The target is a DUF3343 domain-containing protein from Blautia.

Target sequence: MIRKKFPCAVLTFSTTTAAMSMEKKCGDYKIPGRLIPVPREITADCGLAWKMTAEDYEAYKQKIERLNLTVEQIVFVEL

Starting nanobody (VHH), numbered sequentially along the chain: EVQLVESGGGLVQAGGSLRLSCAASGRTGSIYSVGWFRQAPGKERTFVARITWLTGLTYYADSVKGRFTISRDNAKNTVYLQMNSLKPEDTAIYYCAADSLTSDGRLKSYWGQGTQVTVSS

Predicted complex (target, then binder):
């Protein structure tokens, strides 16, 4: 095992539409990250989440705040 | 509305310690994490440490790992930054920021006014 886990912020969404809005807006504003299936460390439920490193979250959180996204939960985990 | 007040800054010799406090008041029930940031003269504001409300997970910038400890006193709605083994490079204005998630799912951050930390050699 040579892959190192990193601290990440994981944002979850109550609907697929909200998750897709996150991906579109982050792409438009050049905010790093990607959609992932919600990690089992967070919930057993199926769904989509936005993953970004904790470092990137800190650098871009003001931009994210201005996007007026509807977020269900934010969890900080190592992935 | 969330109001944040930092305290505990001051002048200290290199190798010394300080403990910063960030007291939160107002609608604190929506806070999901609190972080410390710092800004040296002529530099951009940079991340120092973060602690989450629910799980108490902590994250540190590499430059402070092993020297700084962030903690929370739930009863006082206060977050602390214990800074040990201080270096002149730690000199900055230190800000706390509370990140909240409103019931309608909006993200919002609140910032304190900052407290000065000066580390002399």
């Amino acid at each position: 095992m040579i892959r190192k886990k990193f601290p990440c912020a994981v944002l979850t969404f109550s609907t697929t539409t909200a998750a897709m809005s996150m991906e579109k807006k982050c792409g438009d504003y050049k905010i790093p990250g990607r959609l992932i299936p919600v990690p089992r460390e967070i919930t057993a439920d199926c769904g989509l989440a936005w993953k970004m490193t904790a470092e990137d979250y800190e650098a871009y959180k003001q931009k994210i705040e201005r996007l007026n996204l509807t977020v269900e939960q934010i969890v900080f985990v190592e992935l | 509305e969330v109001q944040l007040v930092e305290s505990g800054g001051g002048l200290v010799q290199a190798g010394g310690s300080l403990r910063l406090s960030c007291a939160a008041s107002g609608r604190t029930g929506s806070i999901y994490s609190v972080g410390w940031f710092r800004q040296a003269p002529g530099k951009e504001r940079t991340f120092v440490a973060r602690i989450t409300w629910l799980t108490g997970l902590t994250y540190y910038a590499d430059s402070v790992k092993g020297r700084f400890t962030i903690s929370r006193d739930n009863a006082k709605n206060t977050v602390y930054l214990q800074m040990n083994s201080l270096k002149p490079e730690d000199t900055a204005i230190y800000y706390c920021a509370a990140d909240s998630l409103t019931s309608d799912g909006r993200l919002k951050s609140y910032w304190g006014q900052g407290t000065q930390v000066t580390v002399s050699s």

All structures and binding changes here are computational predictions, not experimental observations.

## Mutant 1: position 55

Thr55→Asn in the binder's CDR2 was favored by the calculation and gave the new parent. Threonine had made no lasting contact, whereas asparagine hydrogen-bonded to the backbone of target Phe76. Its amide probably suited the exposed strand, and the gain came despite binder Tyr59 no longer resting against Phe76.

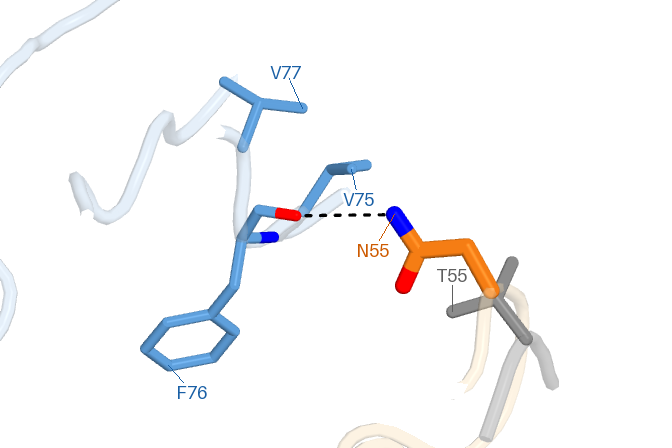
Thr55→Asn near target Val75, Phe76 and Val77, with the old side chain gray, the new one orange and the target's residues blue. Each close-up shows one of several predicted models, with close polar atoms joined by dashes; the text goes by what most predictions agree on, which may be fewer bonds.

## Mutant 2: position 52

Thr52→Asp in CDR2 was predicted to be severely damaging. Threonine had lain against target Phe76, and the mutant could not be placed reliably on the target. A charge beside that aromatic ring may have been costly in this parent, which was retained.

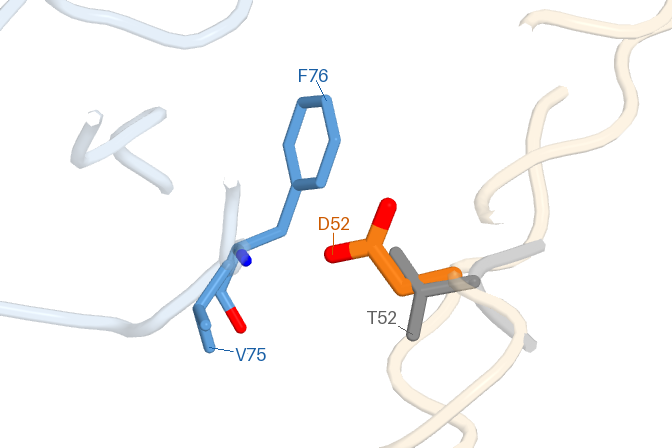
Thr52→Asp, overlaid on the parent's pose, near target Val75 and Phe76.

## Mutant 3: position 108

Lys108→His in CDR3 left predicted binding essentially unchanged and was not kept. Lysine had only grazed target Glu65, while histidine hydrogen-bonded to it. The new bond may merely have replaced a loose attraction between opposite charges.

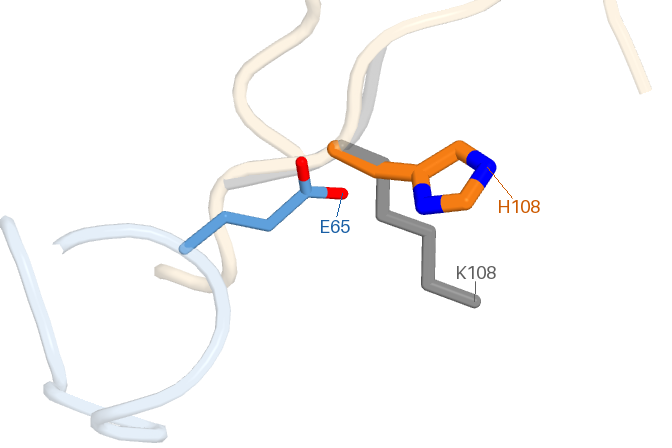
Lys108→His beside target Glu65.

## Mutant 4: position 55

Asn55→Arg made a far poorer predicted binder and was discarded. Asparagine had bonded to the backbone of target Phe76; with arginine, no dependable binding geometry emerged. The long, charged side chain may not have fitted so close to the strand.

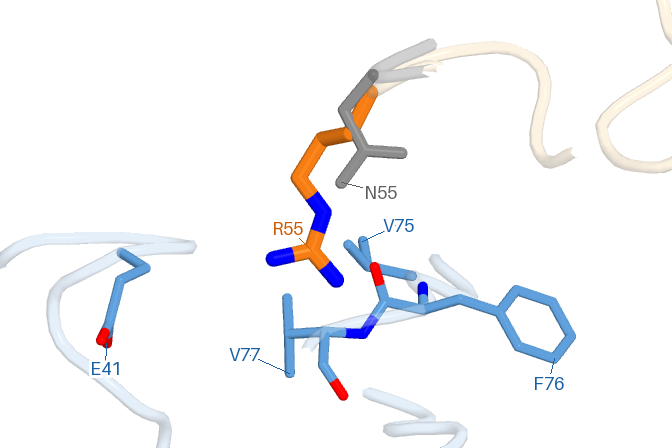
Asn55→Arg, superposed on the parent's pose, with target Glu41, Val75, Phe76 and Val77.

## Mutant 5: positions 55, 101, 107 and 109

Asn55→Gly + Leu101→Ala + Leu107→Glu + Ser109→Arg was strongly disfavored by the calculation, so the parent stayed. Besides the Asn55 bond, the parent had Leu101 against target Val71 and Gln73, Leu107 lightly touching Leu11, Ile64, Glu65 and Val71, and the Ser109 backbone bonded to Glu65. The mutant's placement was uncertain. Losing hydrophobic surface from CDR3 and putting an acid near target Glu65 were plausible costs, but neither was isolated.

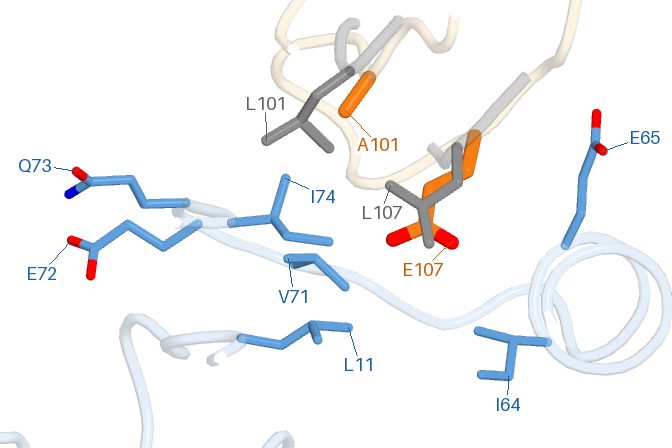
Leu107→Glu and Leu101→Ala, laid onto the parent's pose, near target Ile64, Glu65, Val71 and Gln73.

## Mutant 6: position 50

Arg50→Tyr in CDR2 was predicted to be highly damaging and was dropped. Arginine had formed a salt bridge with target Glu58 and leaned on Phe76, although it also lay near the like-charged Lys61. Tyrosine yielded no trustworthy complex, suggesting that the salt bridge was worth more than the repulsion cost.

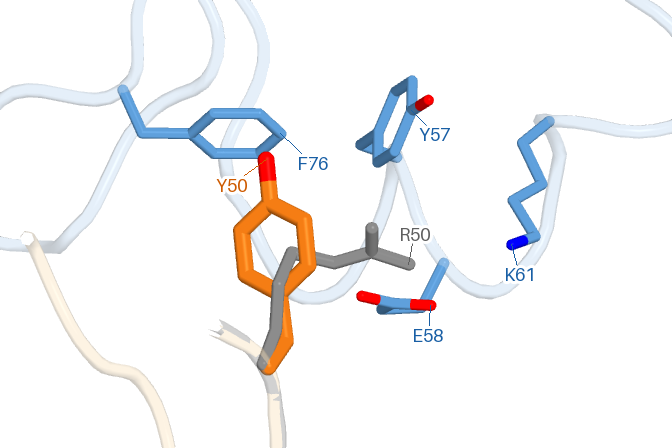
Arg50→Tyr, overlaid on the parent's pose, among target Tyr57, Glu58, Lys61 and Phe76.

## Mutant 7: positions 33, 54 and 105

The calculation heavily disfavored Ser33→Asp + Leu54→Met + Gly105→Leu, and none was kept. In the parent, CDR1's Ser33 had brushed target Phe76, Leu54 had lacked a stable contact, and Gly105 had made a backbone-to-backbone hydrogen bond with Val71. The mutant could not be docked with confidence. Either a charge near Phe76 or a side chain crowding that backbone pairing could have been responsible.

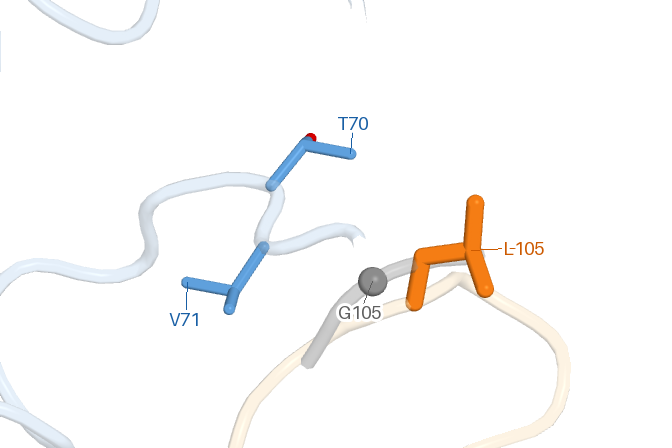
Gly105→Leu beside target Thr70 and Val71.

## Mutant 8: position 55

Asn55→Gly was predicted to be advantageous and was carried forward. The bond to target Phe76 disappeared and glycine made no regular contact, though framework Phe37 settled against target Lys61. These contacts did not readily explain the gain; glycine may have eased the CDR2 turn. The result pointed to the other three mutations as the likelier trouble in mutant 5.

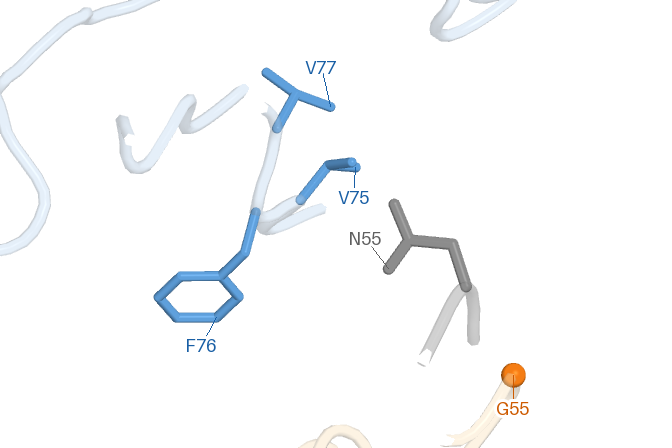
Asn55→Gly near target Val75, Phe76 and Val77.

## Mutant 9: position 32

Tyr32→Phe in CDR1 produced a better predicted binder, which became the parent. The ring stayed against target Ile74 and Phe76 but gave up its hydrogen bond to target Tyr57, while binder Leu107 shifted from Val71 to Glu65. In this hydrophobic spot, the hydroxyl may have cost more to bury than its bond returned.

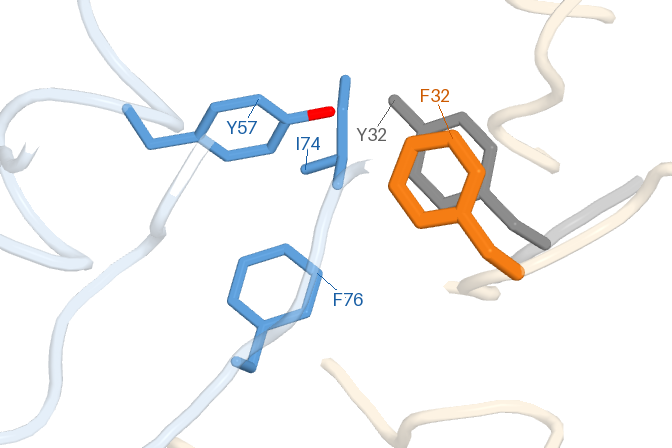
Tyr32→Phe with target Tyr57, Ile74 and Phe76.

## Mutant 10: positions 54, 57 and 109

Leu54→Arg + Leu57→Phe + Ser109→Thr was favored by the calculation, and all three entered the parent. Binder Leu57 had only skimmed target Phe76 and Val77, whereas phenylalanine covered both, along with Pro7 and Glu78. Thr109 kept the backbone bond to Glu65 and added side-chain bonds to Lys61 and Glu65. Arg54 just reached Gln73, and binder Tyr59 gained a bond to Glu58. Broader packing and extra hydrogen bonds could both have helped, but their shares were not separable.

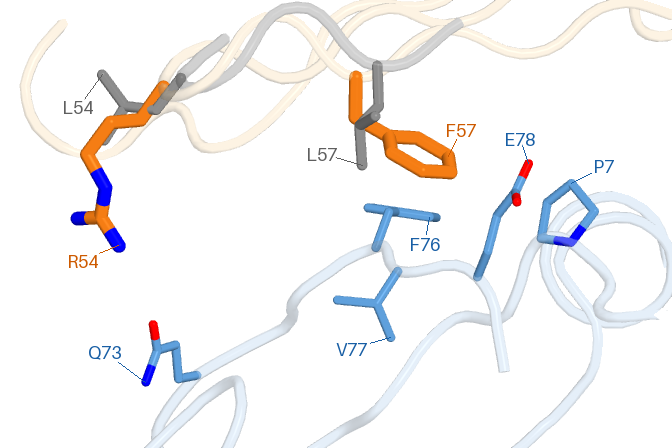
Leu57→Phe and Leu54→Arg near target Pro7, Gln73, Phe76, Val77 and Glu78.

## Mutant 11: position 106

Arg106→Gln in CDR3 gave a poorer predicted binder and was not adopted. Glutamine preserved the contact with target Asn68 and added a bond to the Leu69 backbone. Elsewhere, binder Tyr59 lost its Glu58 bond and Phe76 contact, and Leu107 moved from Lys61 to Glu65. Those shifts may have outweighed the local gain.

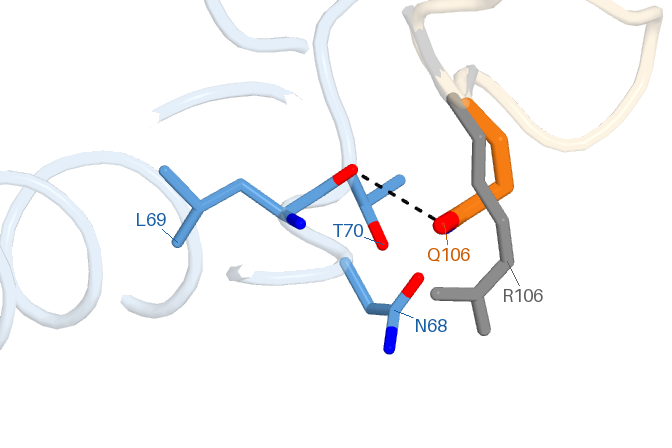
Arg106→Gln beside target Asn68, Leu69 and Thr70.

## Mutant 12: position 29

Gly29→Ser in CDR1 was predicted to be tolerated, with no clear benefit, so glycine stayed. Neither residue engaged the target consistently, as fits a position outside the interface.

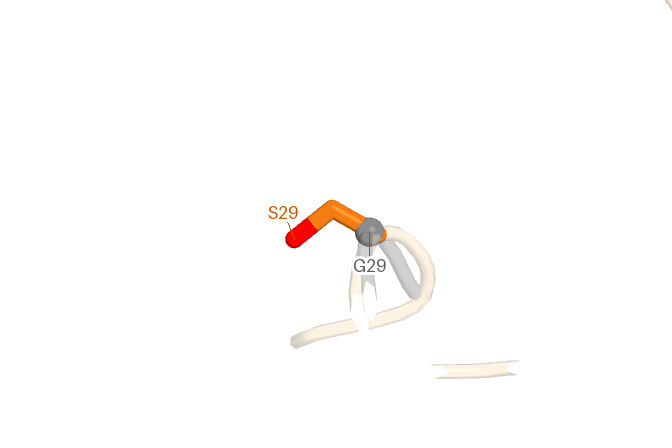
Gly29→Ser, with no target residue close enough to draw.

## Mutant 13: positions 50, 52, 107 and 109

Arg50→His + Thr52→Ile + Leu107→Tyr + Thr109→Glu was predicted to be very damaging and was set aside. The mutations replaced the residues that bridged to target Glu58, touched Phe76, rested on Lys61 and bonded to Lys61 and Glu65, respectively. No reliable arrangement of the complex remained. Losing Arg50 echoed mutant 6, and Glu109 may have repelled target Glu65, but no single cause was established.

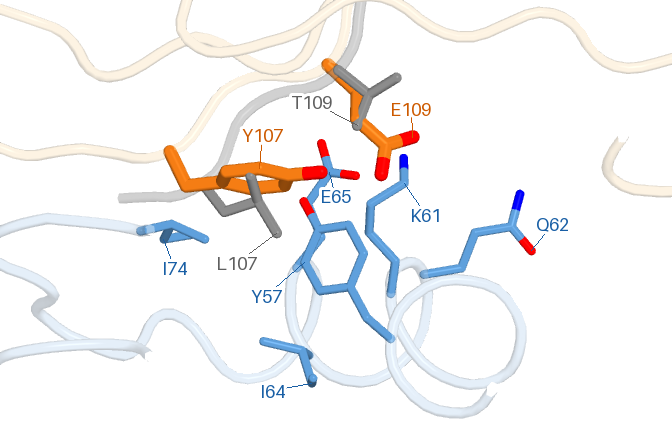
Leu107→Tyr and Thr109→Glu, superposed on the parent's pose, near target Tyr57, Lys61, Ile64 and Glu65.

## Mutant 14: position 52

Thr52→Tyr was sharply disfavored by the calculation, leaving the parent in place. Tyrosine still touched target Phe76, but binder Arg50 lost Phe76, Phe57 lost Pro7, and Tyr59 lost its bond to Glu58. New contacts from binder Phe37 to Glu58 and Arg54 to Gln73 did not compensate. The bulky ring probably displaced its CDR2 neighbors.

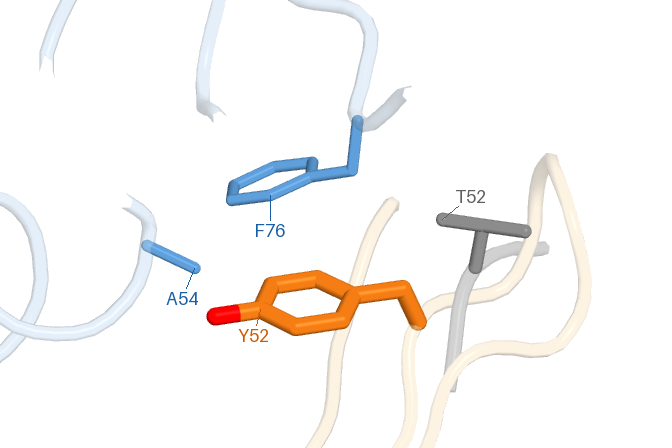
Thr52→Tyr with target Ala54 and Phe76.

## Mutant 15: positions 57, 104, 106 and 109

Phe57→Val + Asp104→Gly + Arg106→Tyr + Thr109→Ser was about neutral in the calculation and was not retained. Val57 lost the ring's contacts, and Ser109 kept only the backbone bond to target Glu65. Tyr106, however, spread from target Asn68 onto Leu69 and Thr70, while position 104 remained at the fringe of Thr70. Gains along this target loop may have offset the losses.

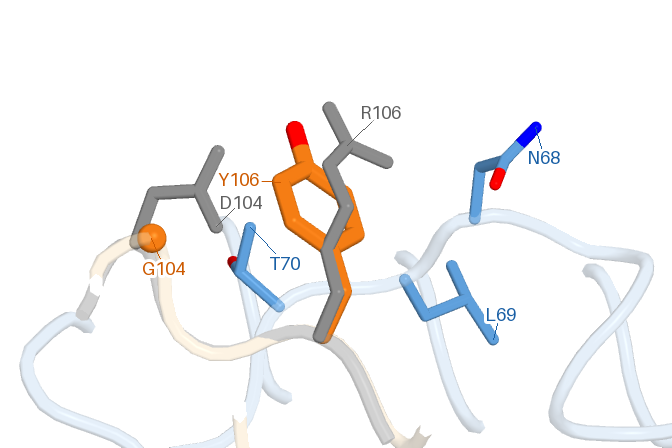
Arg106→Tyr and Asp104→Gly near target Asn68, Leu69 and Thr70.

## Mutant 16: positions 52, 55, 104 and 106

Thr52→Asp + Gly55→Asn + Asp104→Lys + Arg106→Gln was predicted to be advantageous and became the parent. Asp52 maintained contact with target Phe76, and both it and Asn55 hydrogen-bonded to that residue's backbone. Lys104 and Gln106 had much the same contacts as their predecessors, while binder Ser33 closed onto Phe76 and Leu107 onto Glu65.

Asp52 and Gln106 had each been disfavored as single mutations, so context evidently mattered. Asn55 had already accompanied Asp52 in mutant 2 and could not alone explain the reversal. Binder Arg54 and Phe57, acquired since, may have helped accommodate the aspartate.

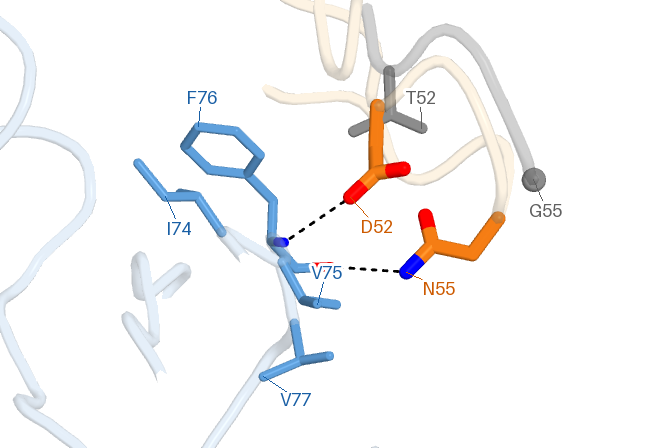
Thr52→Asp and Gly55→Asn along target Ile74, Val75, Phe76 and Val77.

## Mutant 17: positions 55, 105 and 107

Asn55→Phe + Gly105→Thr + Leu107→Asp made a much poorer predicted binder and was rejected. Phe55 traded the backbone bond to target Phe76 for contact with Ile42 and Val75. Thr105 lay along Asn68, Leu69 and Thr70 but lost the pairing with Val71. Asp107 left Lys61 and bonded to target Tyr57, close to the like-charged Glu65, while binder Asp99 lost its Tyr57 bond and its packing against Lys61. Broken backbone bonds and charge repulsion probably outweighed the new contacts.

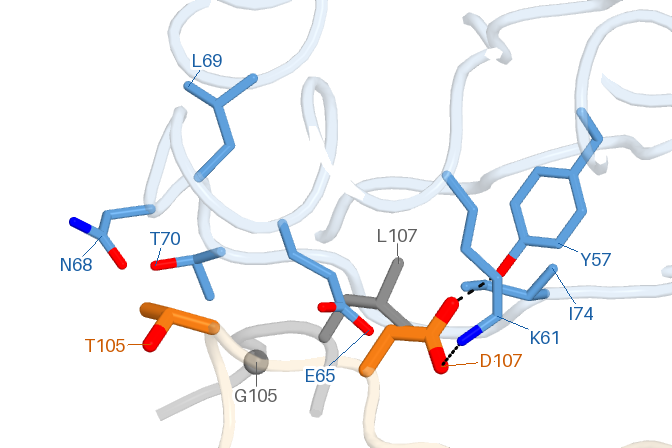
Leu107→Asp and Gly105→Thr near target Tyr57, Lys61, Glu65, Asn68, Leu69 and Thr70.

## Mutant 18: positions 59, 101, 104 and 106

Tyr59→His + Leu101→Ser + Lys104→Leu + Gln106→Met was predicted to be tolerated but offered no advantage, and the parent stood. His59 preserved the bond to target Glu58 and contact with Ala54 and Phe76, losing only Pro7. Ser101 gave up Val71, Gln73 and Ile74, but binder Phe32 moved from Phe76 onto Val71, Glu72 and Gln73, perhaps filling the gap. Positions 104 and 106 kept their contacts.

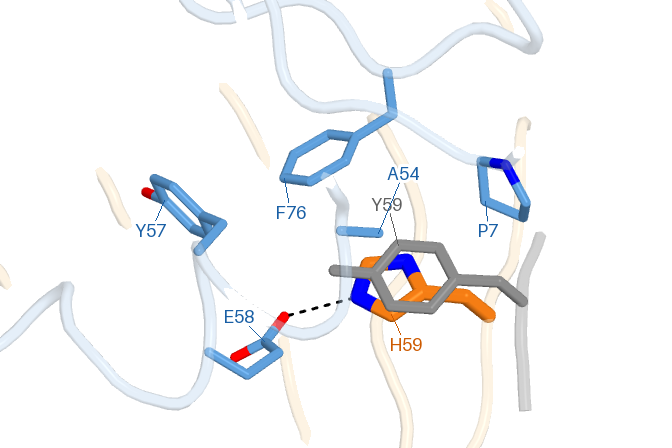
Tyr59→His with target Pro7, Ala54, Tyr57, Glu58 and Phe76.

## What the predictions favor

Mutant 16 was the best design overall, a far better predicted binder than the start, with a confidently modelled interface.

Final sequence: EVQLVESGGGLVQAGGSLRLSCAASGRTGSIFSVGWFRQAPGKERTFVARIDWRNGFTYYADSVKGRFTISRDNAKNTVYLQMNSLKPEDTAIYYCAADSLTSKGQLKTYWGQGTQVTVSS

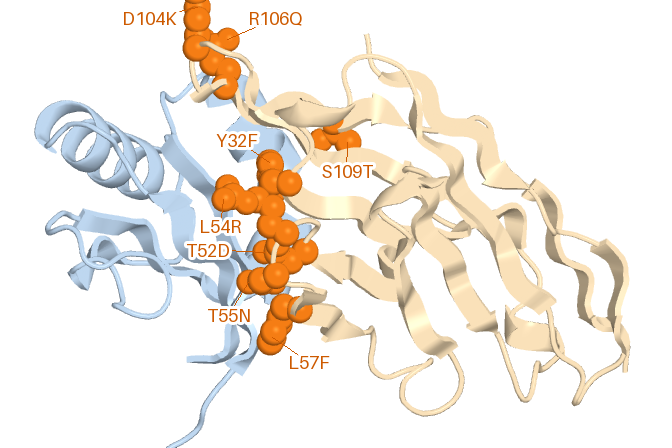
The final complex, with the target pale blue, the binder pale orange and side chains differing from the start as orange spheres.

The predictions favored surrounding target Phe76 and its strand. Binder positions 32 and 57 suited phenylalanine, and 59 a ring able to bond to Glu58. Position 52 suited a small residue, threonine or, in the right context, aspartate. Position 55 suited glycine or a backbone-bonding asparagine.

Along the target's helices, the favored designs paired Arg50 with Glu58, Asp99 with Lys61, and Leu107 and Thr109 with Lys61 and Glu65. Gly105 held the backbone pairing with Val71. Positions 29, 104 and 108 appeared more permissive, and the loss of Leu101 or Phe57 could be absorbed in some combinations.

The calculation argued against replacing Arg50 and against large side chains at 52 or 55. On the weaker evidence of combined mutations, it also disfavored side chains at 105 and acids at 107 or 109, near target Glu65.